The binding site on the addiction module toxin RelE from Coriobacteriaceae posed a mixed chemical problem. Acidic side chains lay beside aliphatic and aromatic ones across helices and a strand, so a binder had to cover nonpolar surface without stranding polar groups. All structures and binding effects described here came from computation, and none was measured.

Target sequence: MHRYEILATRRFEDDLDTALSWRLREVGRSSAARLYSTYLSKLDTLETFPLLGGRVEGSEYRCTAIGGYIAVYSVDEAARVVTLMRLFHMSADWRARLLADEIEDRPN

Starting nanobody sequence: QLQLVESGGGLVQAGGSMRLSCAASGSISGAEMGWHRQAPGKQRELVAAITKTTGVQDDSVKGRFTISRDNTKNTVYLQMNSLKVEDTAVYYCARYPSSGVSFTYWGQGTQVTVSS

Predicted complex (target, then binder):
């Protein structure tokens, strides 16, 4: 059985970069490194267990935790692809942000 | 298909410095890149990674290593300072999944040996 392929959207990459920059600036080098290491470990897990994350009500997406953040992703079982869509801080109202148009704002 | 080729490894005395290079056969602009290492009998571990704008490094290198990139040369670097015997390992360059890239690509590795 083939492992799933992982893709990341440009928006996810920007979300991750923002999270890492914040962690590095506001907490420290070690915290940022641990976040990235946890992220890479999650990629490996999703390749084998793509359905491990809970479904996001009202959508086709799934979510899973990464070091104080919520990664939102989709699974195409036929193509055997996981696509990382967004990364939100756990304390944010991220379900509302995911399901509403305010995500289309350009924070950068 | 993307190829990653590491270079710059070799033998160095403890306390010395060394710079590793990772040449990519295609554009790495916007890519998430990293360096990992594997010592004999150990699992491969993250050393440093760099996103579009942010570099991070593992605590095991304690600010002694700096990752950088030159997108115009499609090359990622690892500057290693204050080398210790425990830094002895095979060092691998990686490009992580992104838009248009669904696999982590790995180089073949370059040996770094730190002697006392």
């Amino acid at each position: 059985m083939h492992r799933y392929e992982i893709l990341a959207t440009r928006r996810f990459e920007d979300d991750l970069d923002t999270a890492l920059s914040w962690r590095l600036r506001e907490v420290g080098r070690s915290s940022a490194a641990r976040l990235y290491s946890t992220y890479l470990s999650k990629l490996d897990t999703l390749e084998t267990f793509p359905l491990l994350g809970g479904r996001v009500e009202g959508s086709e997406y799934r979510c899973t935790a990464i070091g104080g953040y919520i990664a939102v992703y989709s699974v195409d079982e036929a193509a055997r692809v996981v696509t990382l869509m967004r990364l939100f801080h756990m304390s944010a109202d991220w379900r509302a942000r995911l399901l509403a148009d305010e995500i289309e704002d350009r924070p950068n | 298909q993307l190829q990653l080729v590491e270079s710059g490894g070799g033998l160095v005395q403890a306390g010395g410095s060394m710079r590793l290079s990772c040449a990519a056969s295609g554009s790495i602009s916007g890519a998430e890149m990293g360096w990992h290492r594997q010592a004999p009998g150990k699992q491969r571990e993250l050393v440093a990674a760099i996103t579009k704008t942010t570099g991070v490094q593992d605590d095991s290198v304690k600010g002694r290593f700096t990752i950088s990139r030159d997108n115009t040369k499609n090359t990622v670097y690892l500057q290693m300072n204050s080398l210790k015997v425990e830094d002895t390992a095979v060092y691998y360059c990686a490009r992580y999944p992104s838009s248009g890239v669904s696999f982590t690509y790995w180089g073949q590795g370059t040996q770094v040996t730190v002697s006392s």

Residues were numbered sequentially along each chain. Initially, the nanobody's CDR3 ran along the target strand from Glu5 to Ala8, while CDR1, CDR2 and framework residues met the helices around target Asp17 and Tyr36. Each candidate was made from the best design so far.

## Candidate 1: E32M

E32M, in CDR1, was expected to reduce affinity. Binder Glu32 had hydrogen-bonded to target Tyr36, a role that methionine fills poorly, but the variant could not be placed reliably on the target.

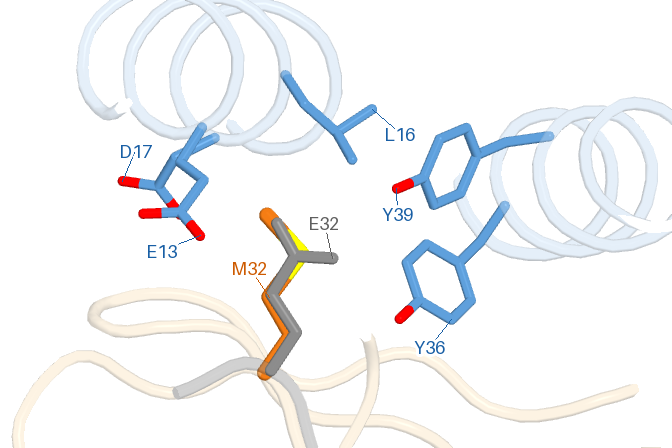
E32M near target Glu13, Leu16 and Tyr36, with the old side chain gray, the new one orange and target residues blue. Dashes in these pictures mark polar contacts in a single prediction; the text follows the consensus of the predictions, so the two can differ.

## Candidate 2: T51M+S102H

T51M+S102H gave a predicted loss. CDR2 Thr51 had hydrogen-bonded to target Asp17. CDR3 Ser102 had hydrogen-bonded to target Glu5, rested against Glu5 and Leu7, and paired backbones with Ile6. Both hydroxyls were removed, and no dependable complex emerged, so neither mutation could be blamed alone.

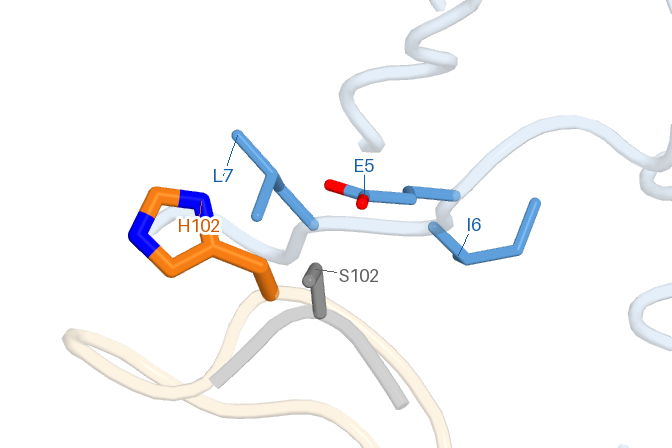
S102H beside target Glu5, Ile6 and Leu7.

## Candidate 3: T54Y

A loss was predicted for T54Y in CDR2. Threonine had hydrogen-bonded to target Asp17 and Ser21 and lain against Leu20. Tyrosine was perhaps too large there, although the binding geometry remained uncertain.

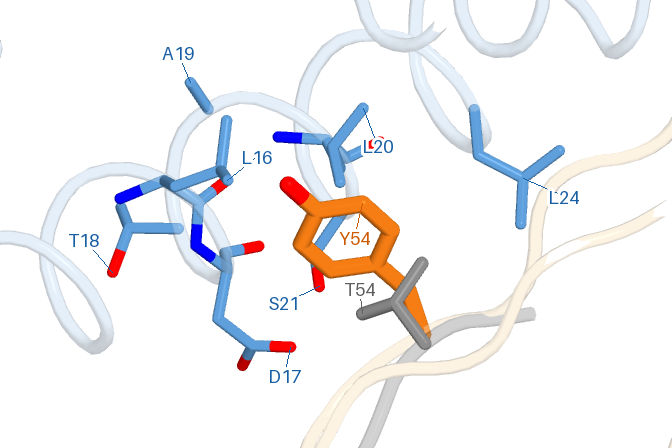
T54Y laid onto the earlier design's pose, near target Asp17, Leu20 and Ser21.

## Candidate 4: S102L

S102L was expected to reduce affinity. Leucine's side chain could not reproduce serine's hydrogen bond to target Glu5 and added bulk beside the strand. Its own contacts were unresolved.

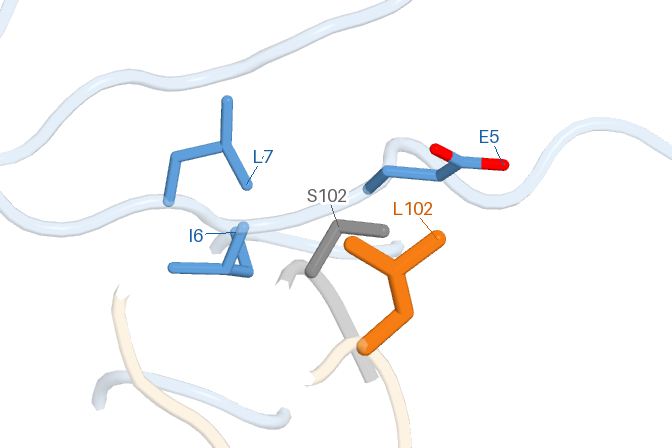
S102L with target Glu5, Ile6 and Leu7.

## Candidate 5: E32R

The charge reversal E32R brought a predicted loss. Arginine might have complemented nearby target Glu13 and Asp17, but no trustworthy arrangement showed anything replacing glutamate's bond to Tyr36. Opposite charge alone appeared insufficient.

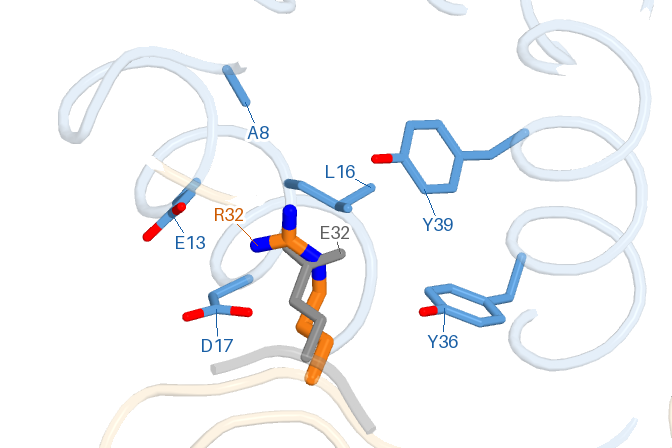
E32R near target Glu13, Asp17 and Tyr36.

## Candidate 6: S102I

For S102I, the prediction was a loss. Isoleucine put a branched hydrocarbon where serine had bonded to target Glu5. The complex was too uncertain to reveal any compensating contact with target Leu7.

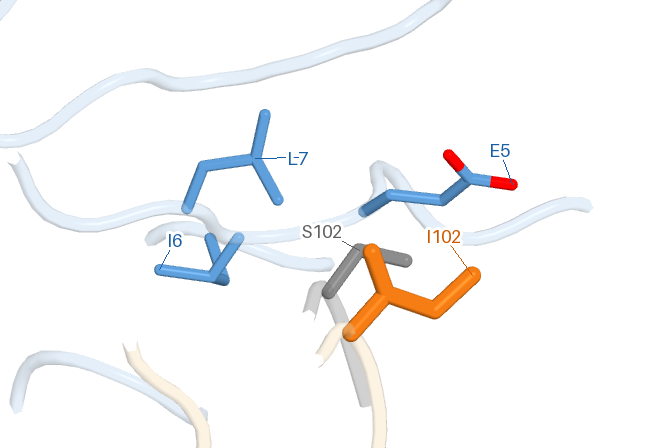
S102I alongside target Glu5, Ile6 and Leu7.

## Candidate 7: S98Y

In CDR3, S98Y was expected to reduce affinity. Serine had only grazed target Leu7, Ala8 and Glu13. A large ring may have crowded the loop, but no reliable structure was available to check this.

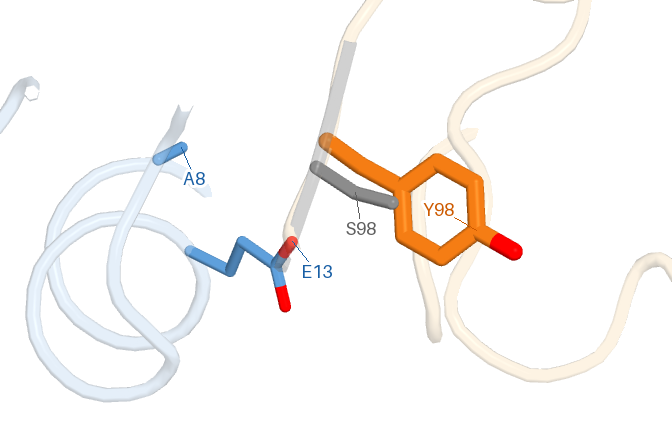
S98Y near target Ala8 and Glu13.

## Candidate 8: A49V

A49V in CDR2 produced a predicted loss. Alanine had sat against target Tyr36, possibly leaving no room for valine's extra methyl groups. The variant's placement was unclear.

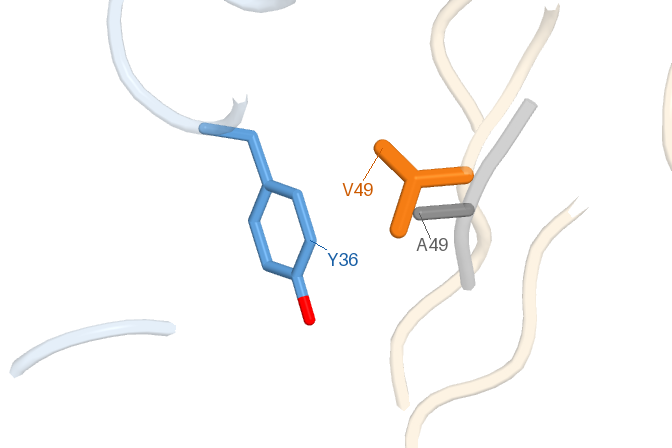
A49V beside target Tyr36.

## Candidate 9: S102M

S102M was expected to reduce affinity, and its binding mode was unresolved. Flexible methionine, like leucine and isoleucine, failed to improve on serine beside target Glu5 and Leu7, suggesting a problem beyond branching. The starting nanobody remained the best design so far.

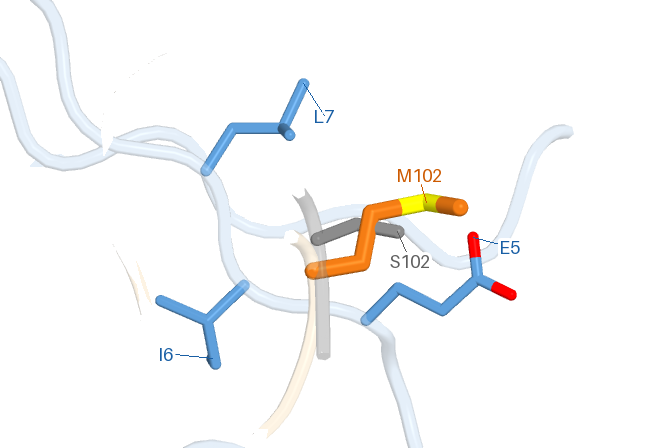
S102M next to target Glu5, Ile6 and Leu7.

## Candidate 10: S102G

S102G yielded a predicted gain and was carried forward. Glycine gave up the contacts with target Glu5 and Leu7 but kept the backbone bond to Ile6. Binder Ser98 gained a backbone pairing with target Ala8, while binder Thr53 lost its backbone bond to target Asp17. The hydroxyl was thus dispensable, and bulk probably explained the earlier losses at this position.

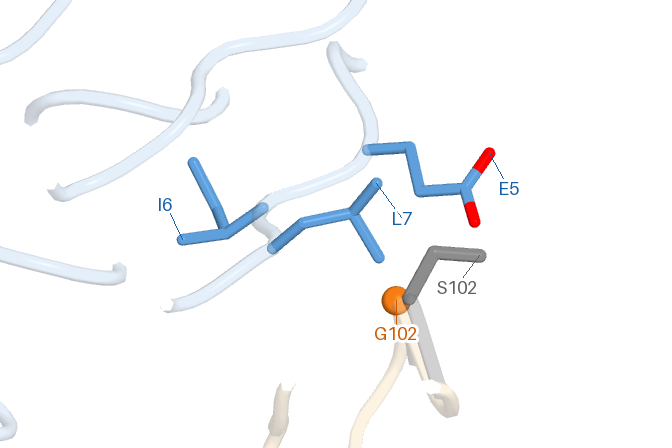
S102G with target Glu5, Ile6 and Leu7.

## Candidate 11: G100T

G100T in CDR3 was expected to enhance affinity and was kept. Glycine had made no consistent contact, and threonine only brushed target Leu7, so the contacts did not explain the result.

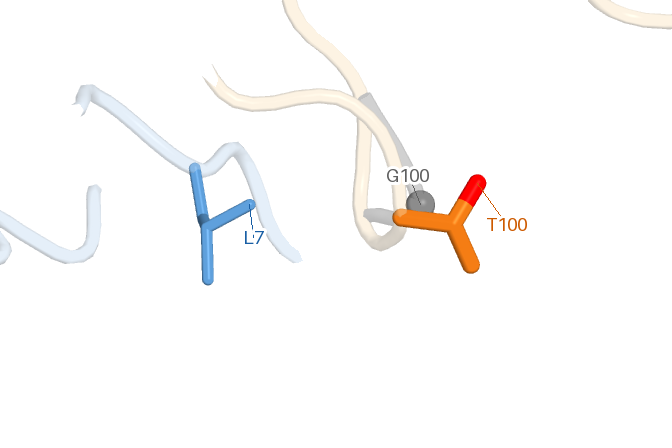
G100T near target Leu7.

## Candidate 12: F103S

A gain was predicted for F103S in CDR3, making this the best design so far. Phenylalanine had leaned on target Glu5, whereas serine bonded to the backbone of target Ile6 through both its backbone and its hydroxyl. Binder Gly102 lost its bond to that residue. A small polar side chain seemed better suited to the strand edge.

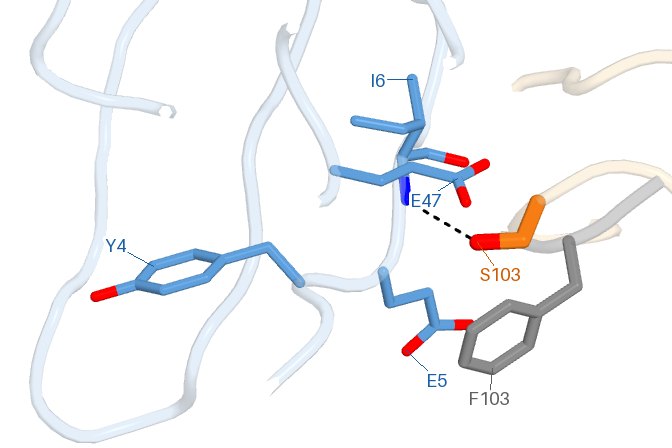
F103S among target Tyr4, Glu5, Ile6 and Glu47.

## Candidate 13: E32F

E32F was expected to enhance affinity and was retained. Glutamate had bonded to target Tyr36 but lay near the similarly charged Glu13. Phenylalanine nestled against target Glu13, Leu16 and Tyr36, although binder Thr54 lost hydrogen bonds to target Asp17 and Ser21. Relief of repulsion probably helped. Methionine and arginine had also removed the acid, albeit in the starting design, so the ring's shape likely mattered too.

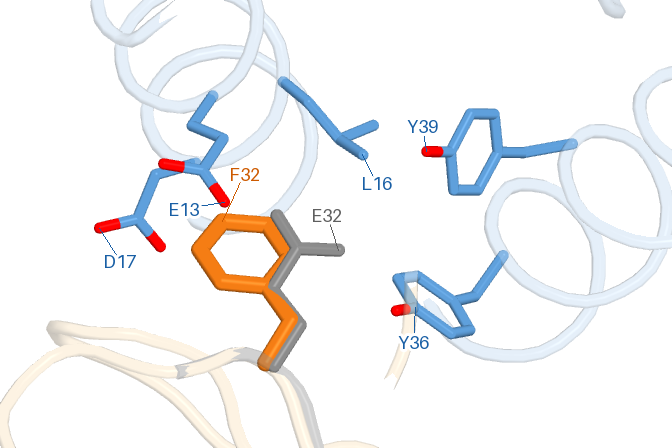
E32F with target Glu13, Leu16 and Tyr36.

## Candidate 14: F32D

F32D led to a predicted loss, and Phe32 stayed. Aspartate touched and hydrogen-bonded to target Tyr36 but abandoned the packing against Glu13 and Leu16, returning negative charge to an acidic patch. Shifts elsewhere, including a new salt bridge from binder Asp59 to target Arg34, apparently did not compensate.

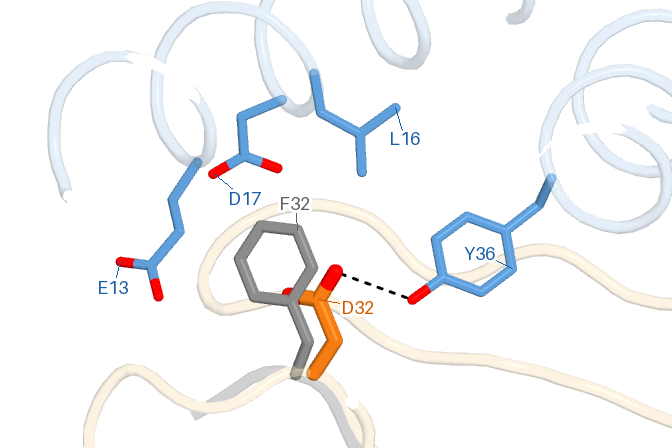
F32D near target Glu13, Leu16, Asp17 and Tyr36.

## Candidate 15: S98N+G102T

S98N+G102T was expected to reduce affinity sharply and was dropped. Binder Asn98 kept the backbone pairing with target Ala8. Binder Thr102 bonded to target Glu5 and pressed against Glu5 and Leu7, which glycine had only skimmed. However, binder Pro97 lost contact with target Leu7, and binder Lys52 approached the positive target Arg10. The result fitted a preference for glycine at 102, but the mutations' effects could not be separated.

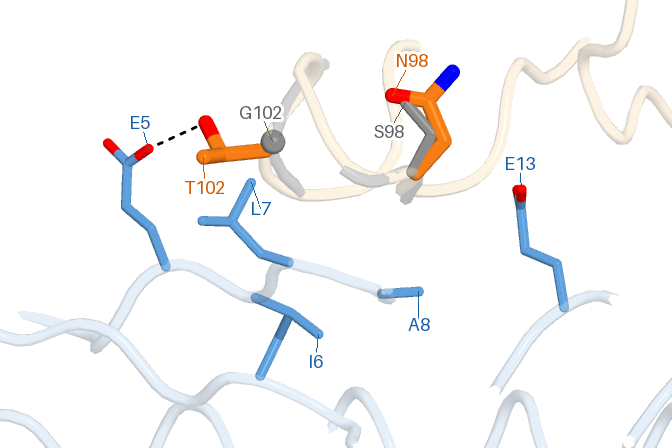
S98N+G102T along target Glu5 to Ala8 and Glu13.

## Candidate 16: V56Y

V56Y in CDR2 caused a large predicted loss and was not kept. Valine had contacted target Ala32, Ala33 and Tyr36, whereas tyrosine retained only Ala32 and reached Leu20 and Leu24. Despite some added packing elsewhere, binder Thr53 lost its backbone bond to target Asp17, present again in the best design so far, and binder Lys52 neared target Arg10. The ring may have displaced the loop.

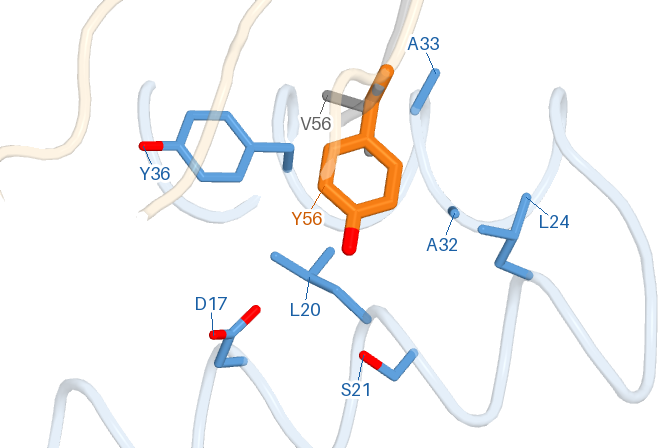
V56Y among target Leu20, Leu24, Ala32, Ala33 and Tyr36.

## Candidate 17: T53V+G55T

T53V+G55T in CDR2 gave a predicted gain, and both mutations were kept. Valine lost threonine's side-chain bond to target Asp17 but preserved the backbone bond and packing. Binder Thr55, like glycine, scarcely reached target Leu24. A new bond from the backbone of binder Lys52 to target Asp17 suggested a better-seated loop, though neither mutation could be credited individually.

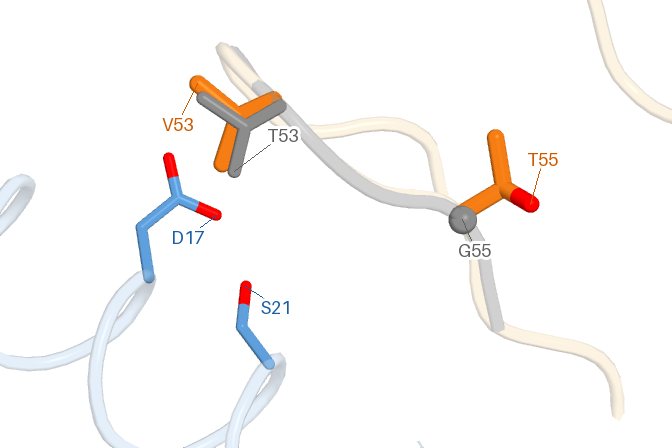
T53V+G55T near target Asp17 and Ser21.

## Final design

Candidate 17 was the best overall. It carried E32F+T53V+G55T+G100T+S102G+F103S, with a large predicted gain over the start and a confidently modelled interface.

Final sequence: QLQLVESGGGLVQAGGSMRLSCAASGSISGAFMGWHRQAPGKQRELVAAITKVTTVQDDSVKGRFTISRDNTKNTVYLQMNSLKVEDTAVYYCARYPSSTVGSTYWGQGTQVTVSS

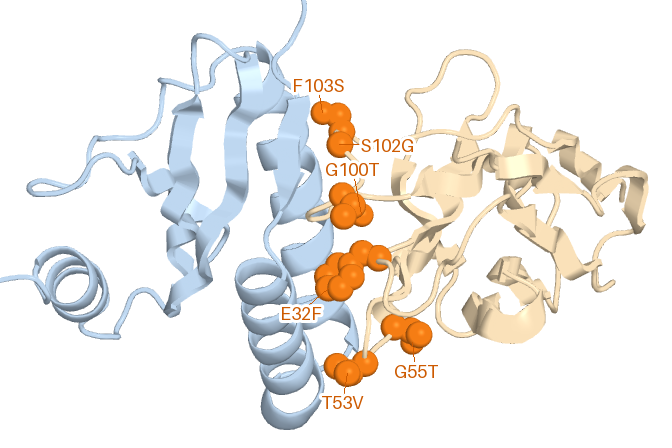
The final complex, with the target pale blue, the binder pale orange and side chains that differ from the start as orange spheres.

Along the target strand, the predictions favored backbone pairing, with binder Ser98 and Ser99 bonding to target Ala8 and binder Ser103 to target Ile6. Small residues suited this region: glycine at 102, serine at 98, and serine at 103, which also bonded to target Glu47. Binder Pro97 added packing against target Ile6, Leu7 and Leu43.

On the helices, they favored an aromatic ring at binder position 32 and compact nonpolar side chains at 49 and 56, which joined binder Leu46 and Tyr96 around target Tyr36. Target Asp17 was held by binder Thr51 and the backbones of Lys52 and Val53. The predictions argued against charged residues or methionine at binder position 32, and against added bulk at 49, 54, 56, 98 and 102.